# Reading a nanobody interface on a bacterial killer protein

An isoleucine sits on a strand of the bacterial plasmid maintenance system killer protein, a hydrophobic side chain in a site otherwise rich in aspartate and glutamate. We follow a nanobody directed at this site through a series of mutations, each design built on the current lead and compared with it. All structures and binding outcomes here are computational predictions, and none has been measured.

Target sequence: MIRSFADRDTERLWRRERVASIDPKVQKAAIWKLKMLDAAPTLDTLRVPPGNRLEALNGDREGQFSIRVNDQWRLCFIWNHGGVEDVELVDYH

Starting nanobody: QLQLVESGGGLVQAGGSMRLSCAASRNVKILYMGWHRQAPGKQRELVAKILSKSPRYADSVKGRFTISRDNTKNTVYLQMNSLKVEDTAVYYCAARIVGEEDDYWGQGTQVTVSS

Predicted starting complex, target first:
């Protein structure tokens, strides 16, 4: 279950609000991935589908995980006792 | 275990500026750092938080306050500009260590904005 968002634009996507700075196709894909985050009972369930490319992050984002939205965009988050915190849609390129 | 040491508070005139600093006492990997405040008779509220390099602000301070973080020193800063009397509060530093569930808190520093 998603407990918090790291930025307002990601929260607005979750609320089904239009975010003008983000391509509508990306918004639609991101909403589907957000639903997966909200429903995930364990971190490992996010390895399916394999296109999620679930990854533990390092460097400046150590302690976070990501799943892929497309070749450019990822959802980054903190996994904490079955909850998802500080969800952020991030431009990786 | 982890101590957060705040500095920089005090008295300032409305319209003025102030910079708060907070340093962690140990060299540990910190997931996020931030600032909360509590005015007399009010509940503690988030002012700003920085996760990695992504800052988040309360609506009441957006555009006036800037949070930044030096990961090599485990130190967070809050630059407060265009201060208002309603910014008067005790400001608390908060941090979460990677892999832990709860935040660590500083003892707080008083900020007083006079008209």
């Amino acid at each position: 279950m998603i407990r918090s968002f790291a930025d307002r634009d990601t929260e607005r996507l979750w609320r089904r609000e239009r975010v003008a700075s983000i391509d509508p196709k990306v918004q639609k894909a991101a909403i589907w991935k957000l639903k997966m985050l909200d429903a995930a009972p364990t971190l490992d369930t996010l390895r399916v589908p394999p296109g999620n490319r679930l990854e533990a992050l390092n460097g400046d984002r150590e302690g976070q995980f990501s799943i892929r939205v497309n070749d450019q965009w990822r959802l980054c988050f903190i996994w904490n006792h079955g909850g998802v915190e500080d969800v952020e849609l991030v431009d990786y390129h | 275990q982890l101590q957060l040491v705040e500095s920089g508070g005090g008295l300032v005139q409305a319209g003025g500026s102030m910079r708060l600093s907070c340093a962690a006492s140990r060299n540990v990997k910190i997931l996020y750092m931030g600032w909360h405040r509590q005015a007399p008779g009010k509940q503690r509220e988030l002012v700003a938080k920085i996760l990695s390099k992504s800052p988040r602000y309360a609506d009441s301070v957006k555009g006036r306050f800037t949070i930044s973080r030096d990961n090599t020193k485990n130190t967070v800063y809050l630059q407060m500009n265009s201060l208002k009397v309603e910014d008067t509060a005790v400001y608390y530093c908060a941090a979460r260590i990677v892999g832990e569930e709860d935040d660590y808190w500083g003892q707080g520093t008083q900020v007083t904005v006079s008209s």

Numbering runs sequentially along each chain, without an antibody scheme. The isoleucine is target Ile78, and the nanobody's Leu31 and Tyr32 rest against it. Nanobody Lys29, Lys49, Lys53 and Arg96 form salt bridges with target Glu62, Asp86, Asp60 and Glu85, respectively. Mutations are always in the nanobody, and the starting sequence is our first lead.

## CDR2 and CDR3 along the acidic surface

The first design is Leu51Phe + Arg96Ser. In CDR2, Leu51 lies against target Gln64 and Asp86, while in CDR3, Arg96 pairs with target Glu85. Predicted binding is weaker, and the lead stays. This variant cannot be placed reliably on the target, so we can only infer a cause: the ring may crowd its neighbours, or serine may leave the acid without a partner.

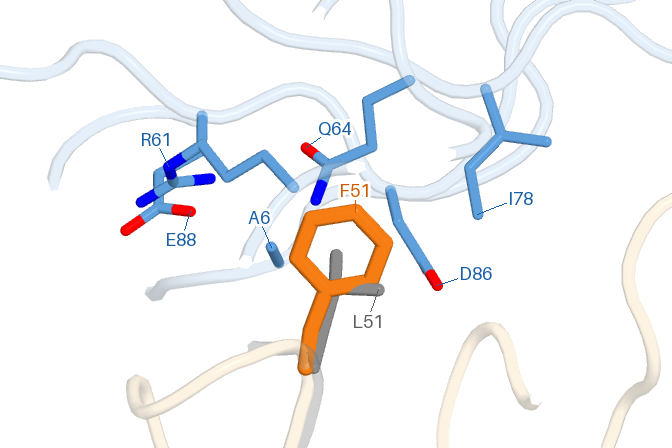
Leu51Phe is overlaid on the earlier pose near target Gln64, Ile78 and Asp86, with the old side chain gray, the new one orange and target residues blue. Each close-up shows one of several predicted models, with close polar atoms joined by dashes; only those that persist from model to model count as bonds in the text.

Ser54Asp + Glu101Ala changes a serine that hydrogen-bonds to target Glu88 and a glutamate that hydrogen-bonds to and leans on target His81. Predicted binding is about the same, so neither mutation is kept. Asp54 puts negative charge beside Glu88, and nanobody Leu51 loses contact with target Asp86. Ala101 still touches His81, and its backbone bonds to target Asn80. The effects may be small, or they may cancel.

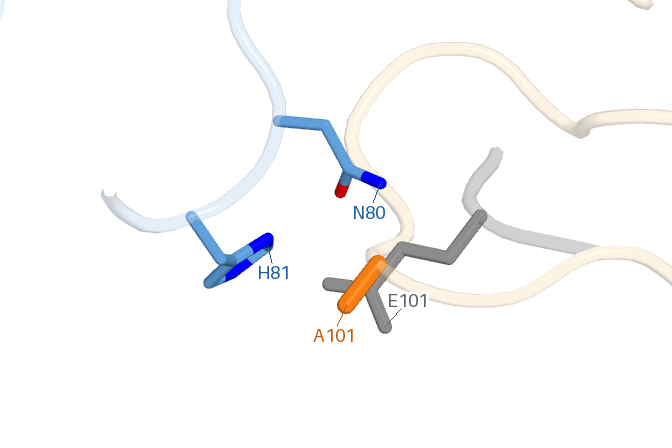
Glu101Ala is shown beside target Asn80 and His81.

Next comes Ser54Arg + Val98Ile, replacing the same serine at target Glu88 and a CDR3 valine that rests on target Glu62 and Gly63. Predicted binding is stronger, and this becomes the current lead. Arg54 forms a salt bridge with Glu88 and lies against target Arg61 despite their like charges, while Ile98 keeps the valine's partners. The new ion pair is a plausible cause, although the larger side chain at 98 may also contribute.

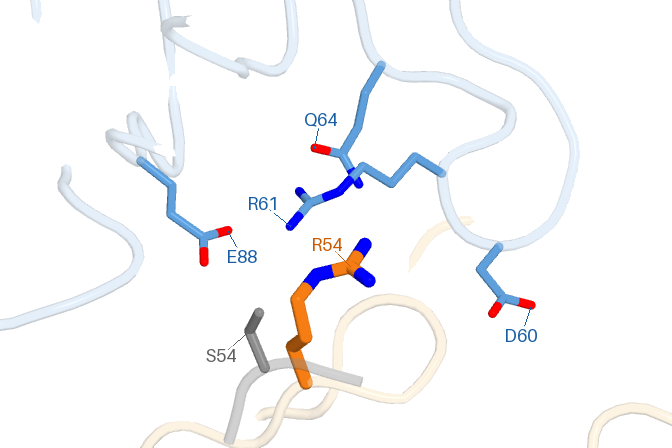
Ser54Arg is shown with target Asp60, Arg61, Gln64 and Glu88.

Consider Leu51Asp + Arg56His. In the current lead, Leu51 touches target Gln64 and Ile78, while Arg56 bonds to the backbone of target Phe5, contacts Ala6 and pairs with Asp86. The design has weaker predicted binding and is dropped. No dependable model of the complex emerges, but adding an acid and removing a positive charge would both be expected to suit this acidic surface poorly.

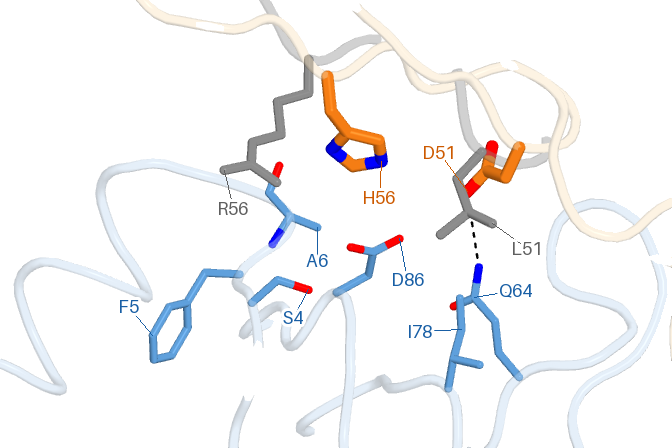
Leu51Asp + Arg56His is shown near target Phe5, Ala6, Gln64, Ile78 and Asp86.

## The target loops around His81 and Asp60

Glu101Gln swaps an acid for an amide of similar shape. The glutamate lies against target His81 and hydrogen-bonds to it, while its backbone bonds to target Asn80. Predicted binding strengthens, and Gln101 joins the lead. It keeps all these contacts, and nanobody Ser52 gains a hydrogen bond to target Gln64. Perhaps glutamine helps by preserving the polar fit while bringing less negative charge to an acidic site.

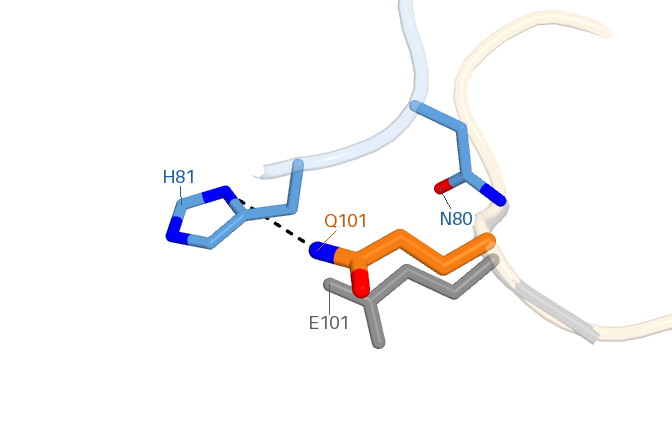
Glu101Gln appears next to target Asn80 and His81.

Arg54Tyr + Gln101Ile replaces the arginine paired with target Glu88 and the glutamine bonded to target Asn80 and His81. Predicted binding is much weaker, so the lead stands. Tyr54 touches and hydrogen-bonds to target Arg61, but the salt bridge is gone, and Ile101 merely rests on His81. Nanobody Leu51 and Ser52 also lose target Asp86 and Gln64, respectively. Lost polar contacts at either mutated position could be responsible.

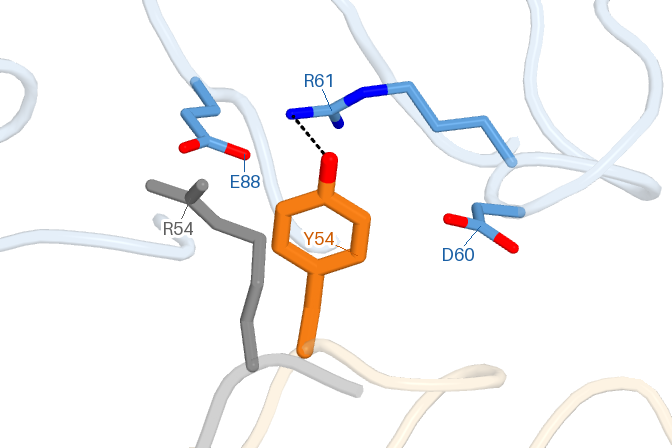
Arg54Tyr is shown among target Asp60, Arg61 and Glu88.

In Leu31Phe + Ser52His, the original leucine touches target Gly63 and Ile78, and the serine bonds to target Gln64 and the Asp60 backbone. The pair weakens predicted binding and is set aside. Phe31 additionally reaches target Glu62 and Gln64, while His52 lies on target Asp60 and Arg61 and bonds to the Glu62 backbone. These gains apparently do not repay the losses, which include the serine's hydrogen bonds and the link from nanobody Gln101 to target Asn80.

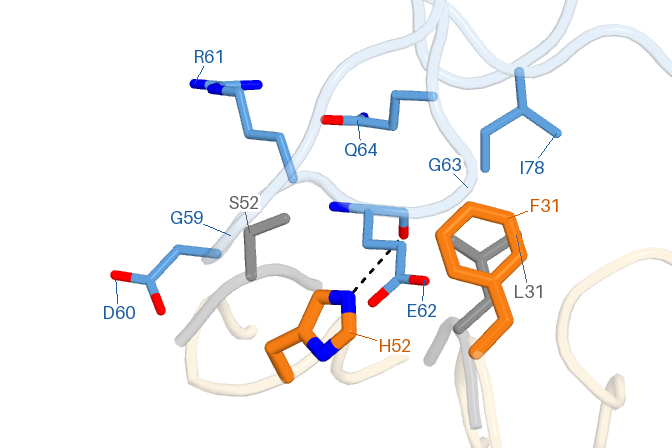
Leu31Phe + Ser52His is shown with the target stretch from Gly59 to Gln64 and with Ile78.

Ile30Leu alters a CDR1 residue with no persistent target contact. Predicted binding is essentially unchanged, and the lead keeps isoleucine. Leucine finds no lasting partner either, which probably explains why the swap matters so little.

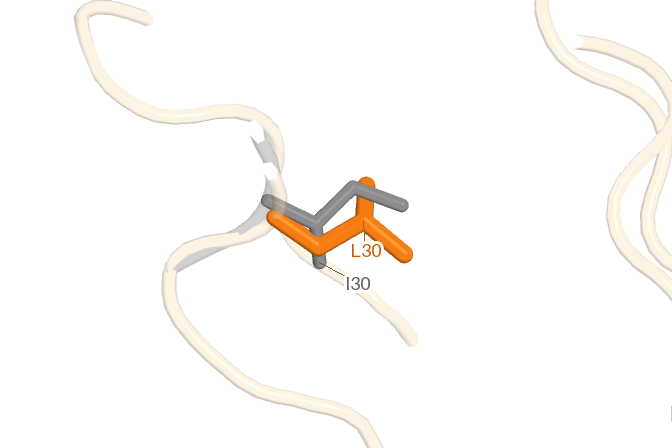
Ile30Leu is shown with no target residue near enough to draw.

Lys29Arg + Gln101Ile changes the lysine paired with target Glu62 and the glutamine at target Asn80 and His81. Here predicted binding is far weaker, and both mutations are discarded. Arg29 preserves the salt bridge, whereas Ile101 holds on to Asn80 but leaves His81. Nanobody Leu51 also loses target Ile78 and Asp86. Ile101 is a reasonable suspect, having now appeared in two large declines, but neither design tests it alone.

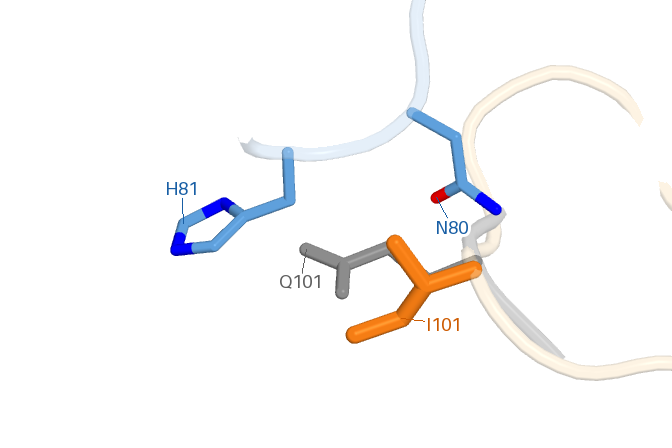
Gln101Ile is drawn beside target Asn80 and His81.

Ser52Leu puts a hydrophobic side chain where serine bonds to target Gln64 and the Asp60 backbone. The result is much weaker predicted binding, and serine stays. The complex is too uncertain to read contacts from, though a branched side chain unable to hydrogen-bond may fit poorly against this loop.

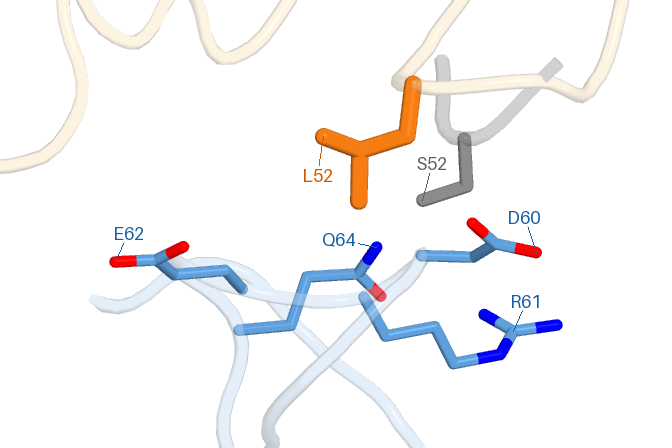
Ser52Leu is overlaid on the earlier pose near target Asp60, Arg61, Glu62 and Gln64.

Ser52Tyr replaces that same partner of target Asp60 and Gln64 with an aromatic residue. Predicted binding holds roughly level, and the lead is unchanged. Tyr52 rests on Asp60, while nanobody Arg54 gives up target Glu88 to bond with the Asp60 backbone and lie against target Arg61. This rearrangement may compensate for the lost bonds. Size alone evidently cannot explain the leucine result.

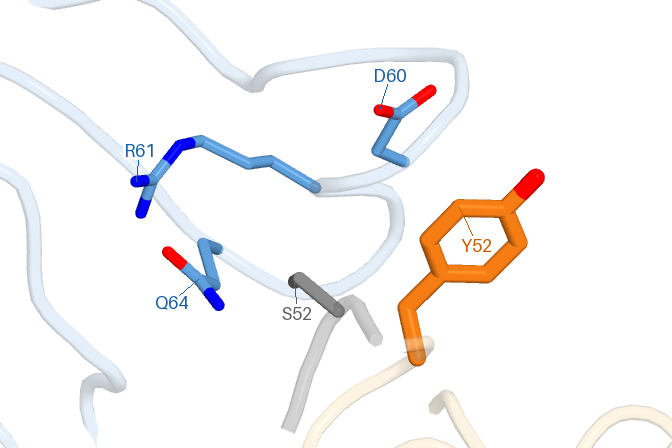
Ser52Tyr is shown with target Asp60, Arg61 and Gln64.

Lys53Arg + Gln101Glu changes a lysine that touches and pairs with target Asp60, and restores the acid at the position contacting target Asn80 and His81. Predicted binding weakens, so neither is carried forward. Arg53 retains the salt bridge, and Glu101 retains the glutamine's contacts. The result agrees with the earlier preference for the neutral amide, although Arg53 may share the cost.

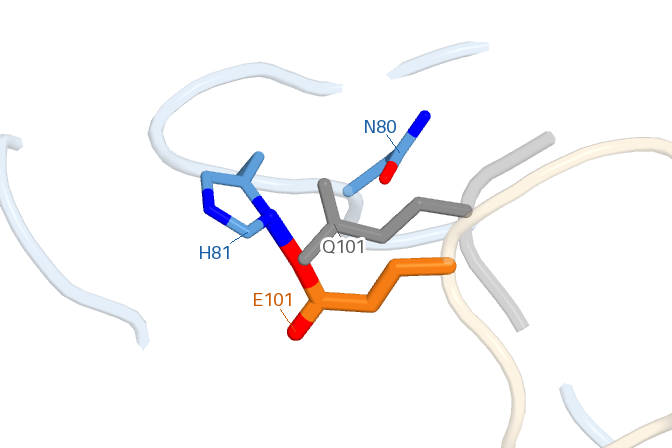
Gln101Glu appears with target Asn80 and His81.

Gln101Met exchanges the amide that hydrogen-bonds to target His81 for a flexible thioether. Binding is predicted to be weaker, and glutamine remains. Met101 still lies against His81 and keeps the backbone bond to target Asn80, but the hydrogen bond to His81 disappears. This suggests that glutamine contributes polarity as well as neutrality.

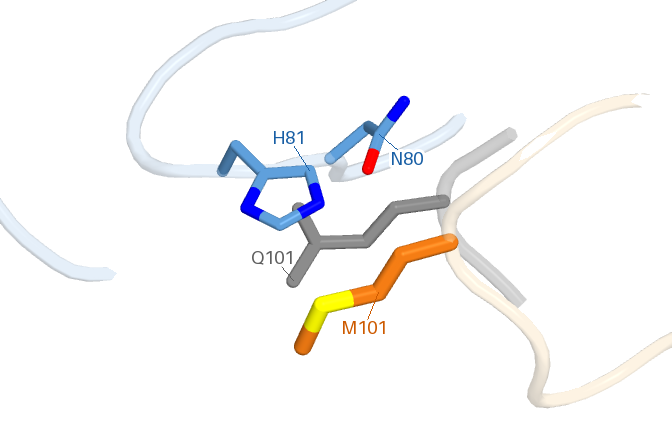
Gln101Met is shown next to target Asn80 and His81.

## Around target Asp86, Ile78 and Glu88

Lys49Tyr replaces the CDR2 lysine that forms a salt bridge with target Asp86. Predicted binding becomes far weaker, and the lead keeps its lysine. There is no trustworthy placement to inspect, so loss of the charge and the bulk of the ring both remain possible causes.

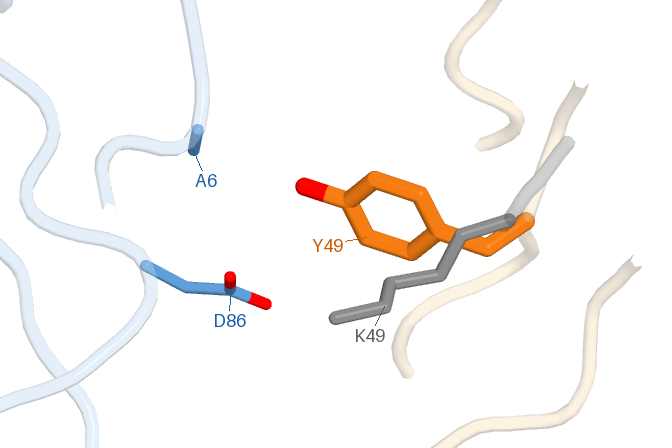
Lys49Tyr is drawn near target Ala6 and Asp86.

Tyr32Phe + Lys53Gly removes the hydroxyl from a ring resting on target Ile78, along with the side chain that pairs with target Asp60. Predicted binding is much stronger, and this design becomes the current lead. Phe32 stays on Ile78, and Gly53 has no lasting target contact, so the contacts do not explain the gain. A less polar ring may suit the isoleucine, or glycine may let CDR2 adopt an easier turn, but we cannot separate the two.

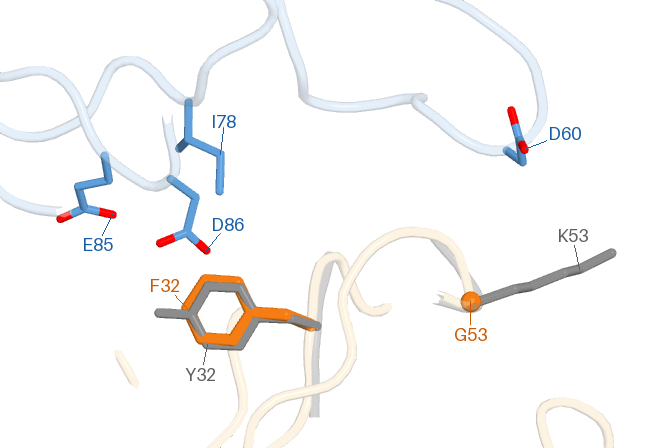
Tyr32Phe + Lys53Gly is shown with target Asp60, Ile78, Glu85 and Asp86.

Lys49Arg keeps the positive charge on a partner of target Asp86 but changes its shape. This gives weaker predicted binding and is not adopted. Arg49 still forms the salt bridge, leaving no obvious cause in the contacts. Lysine's smaller charged tip may simply fit better.

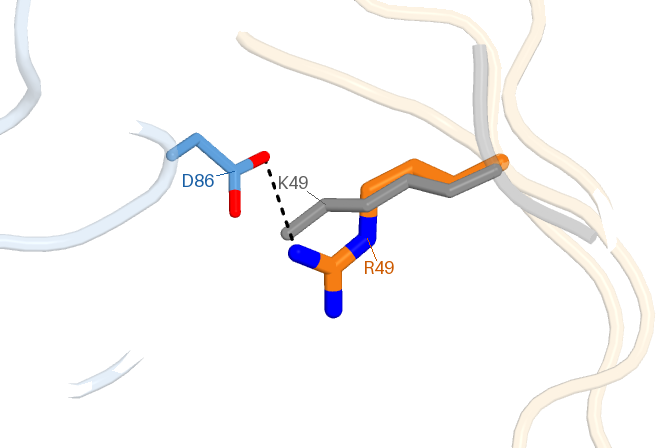
Lys49Arg appears beside target Asp86.

Arg56Leu + Asp102Thr involves both CDR2 and CDR3. Arg56 lies on target Phe5 and Ala6, bonds to the Phe5 backbone and pairs with Asp86, while Asp102 hydrogen-bonds to target His81. Predicted binding is weaker, and the lead holds. Leu56 only grazes Phe5 and Ala6, Thr102 finds no stable partner, and nanobody Gln101 loses its backbone bond to His81. Losses in either region could account for the decline.

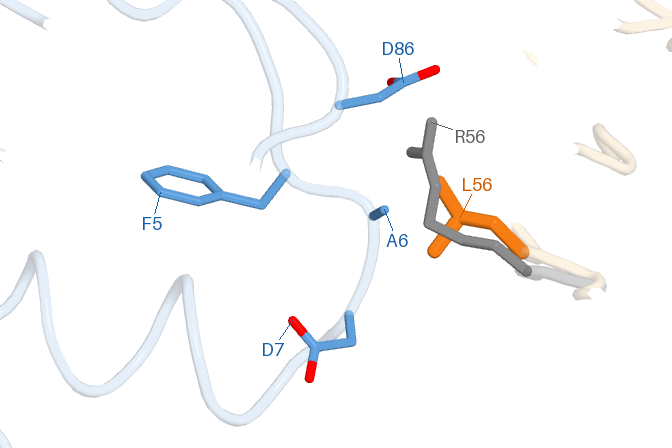
Arg56Leu is shown with target Phe5, Ala6, Asp7 and Asp86.

Arg54Trp replaces the arginine that pairs with target Glu88 close to target Arg61. Predicted binding is much weaker, and arginine is retained. Trp54 lies on target Asp60 and Arg61, and nanobody residues 52 to 54 make backbone bonds with Asp60. However, the salt bridge is lost and nanobody Leu51 leaves target Ile78 and Asp86. Ser52Tyr tolerates similar losses, so the likely difference is that tryptophan also removes a positive charge from this acidic neighbourhood.

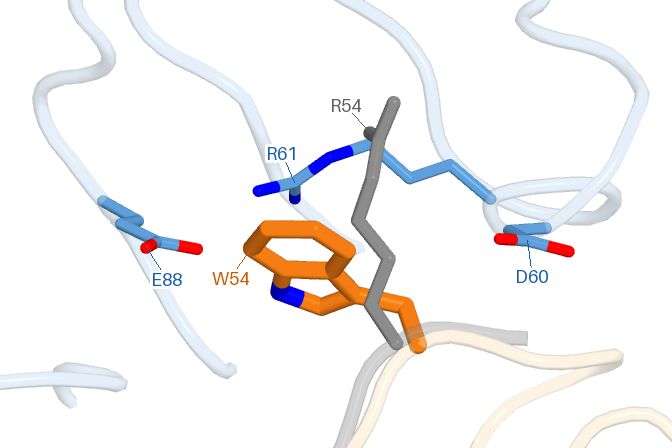
Arg54Trp is shown near target Asp60, Arg61 and Glu88, with the old nanobody overlaid on the new pose.

## The interface as a whole

The best design overall is Tyr32Phe + Lys53Gly + Ser54Arg + Val98Ile + Glu101Gln. Its predicted binding is much stronger than that of the starting nanobody, and its interface is modelled with confidence.

Final nanobody: QLQLVESGGGLVQAGGSMRLSCAASRNVKILFMGWHRQAPGKQRELVAKILSGRPRYADSVKGRFTISRDNTKNTVYLQMNSLKVEDTAVYYCAARIIGEQDDYWGQGTQVTVSS

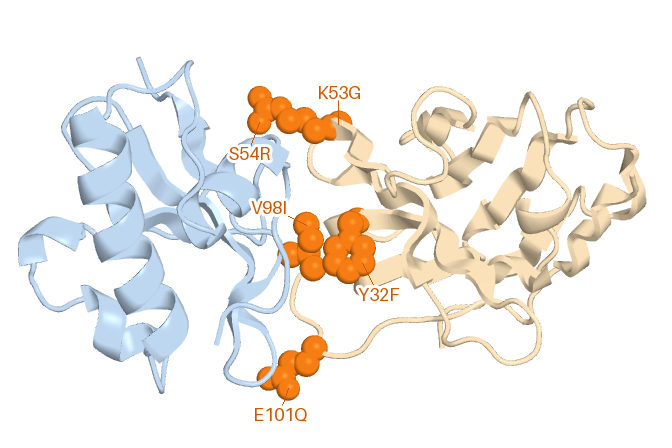
The final complex shows the target in pale blue and the nanobody in pale orange, with side chains that differ from the start as orange spheres.

The predictions favor positive side chains placed against particular target acids. The clearest cases are nanobody Lys49 at target Asp86, where even arginine falls short, and nanobody Arg54 at target Glu88. Nanobody Lys29, Arg56 and Arg96 pair with target Glu62, Asp86 and Glu85, though none is tested alone. Not every salt bridge is needed, since the best design has glycine at 53 and gives up the pairing with target Asp60.

Against target Ile78, the favored design places hydrophobic Leu31, Phe32 and Leu51, with Ile98 resting on target Glu62. At the target loops, the predictions favor neutral hydrogen-bonding residues: glutamine at nanobody position 101 for Asn80 and His81, and serine at 52 for Asp60 and Gln64, although tyrosine is tolerated there.

The single mutations argue against tyrosine at 49, leucine at 52, tryptophan at 54 and methionine at 101. With less certainty, the paired mutations also discourage isoleucine at 101 and the replacements tried for Leu51 and Arg56.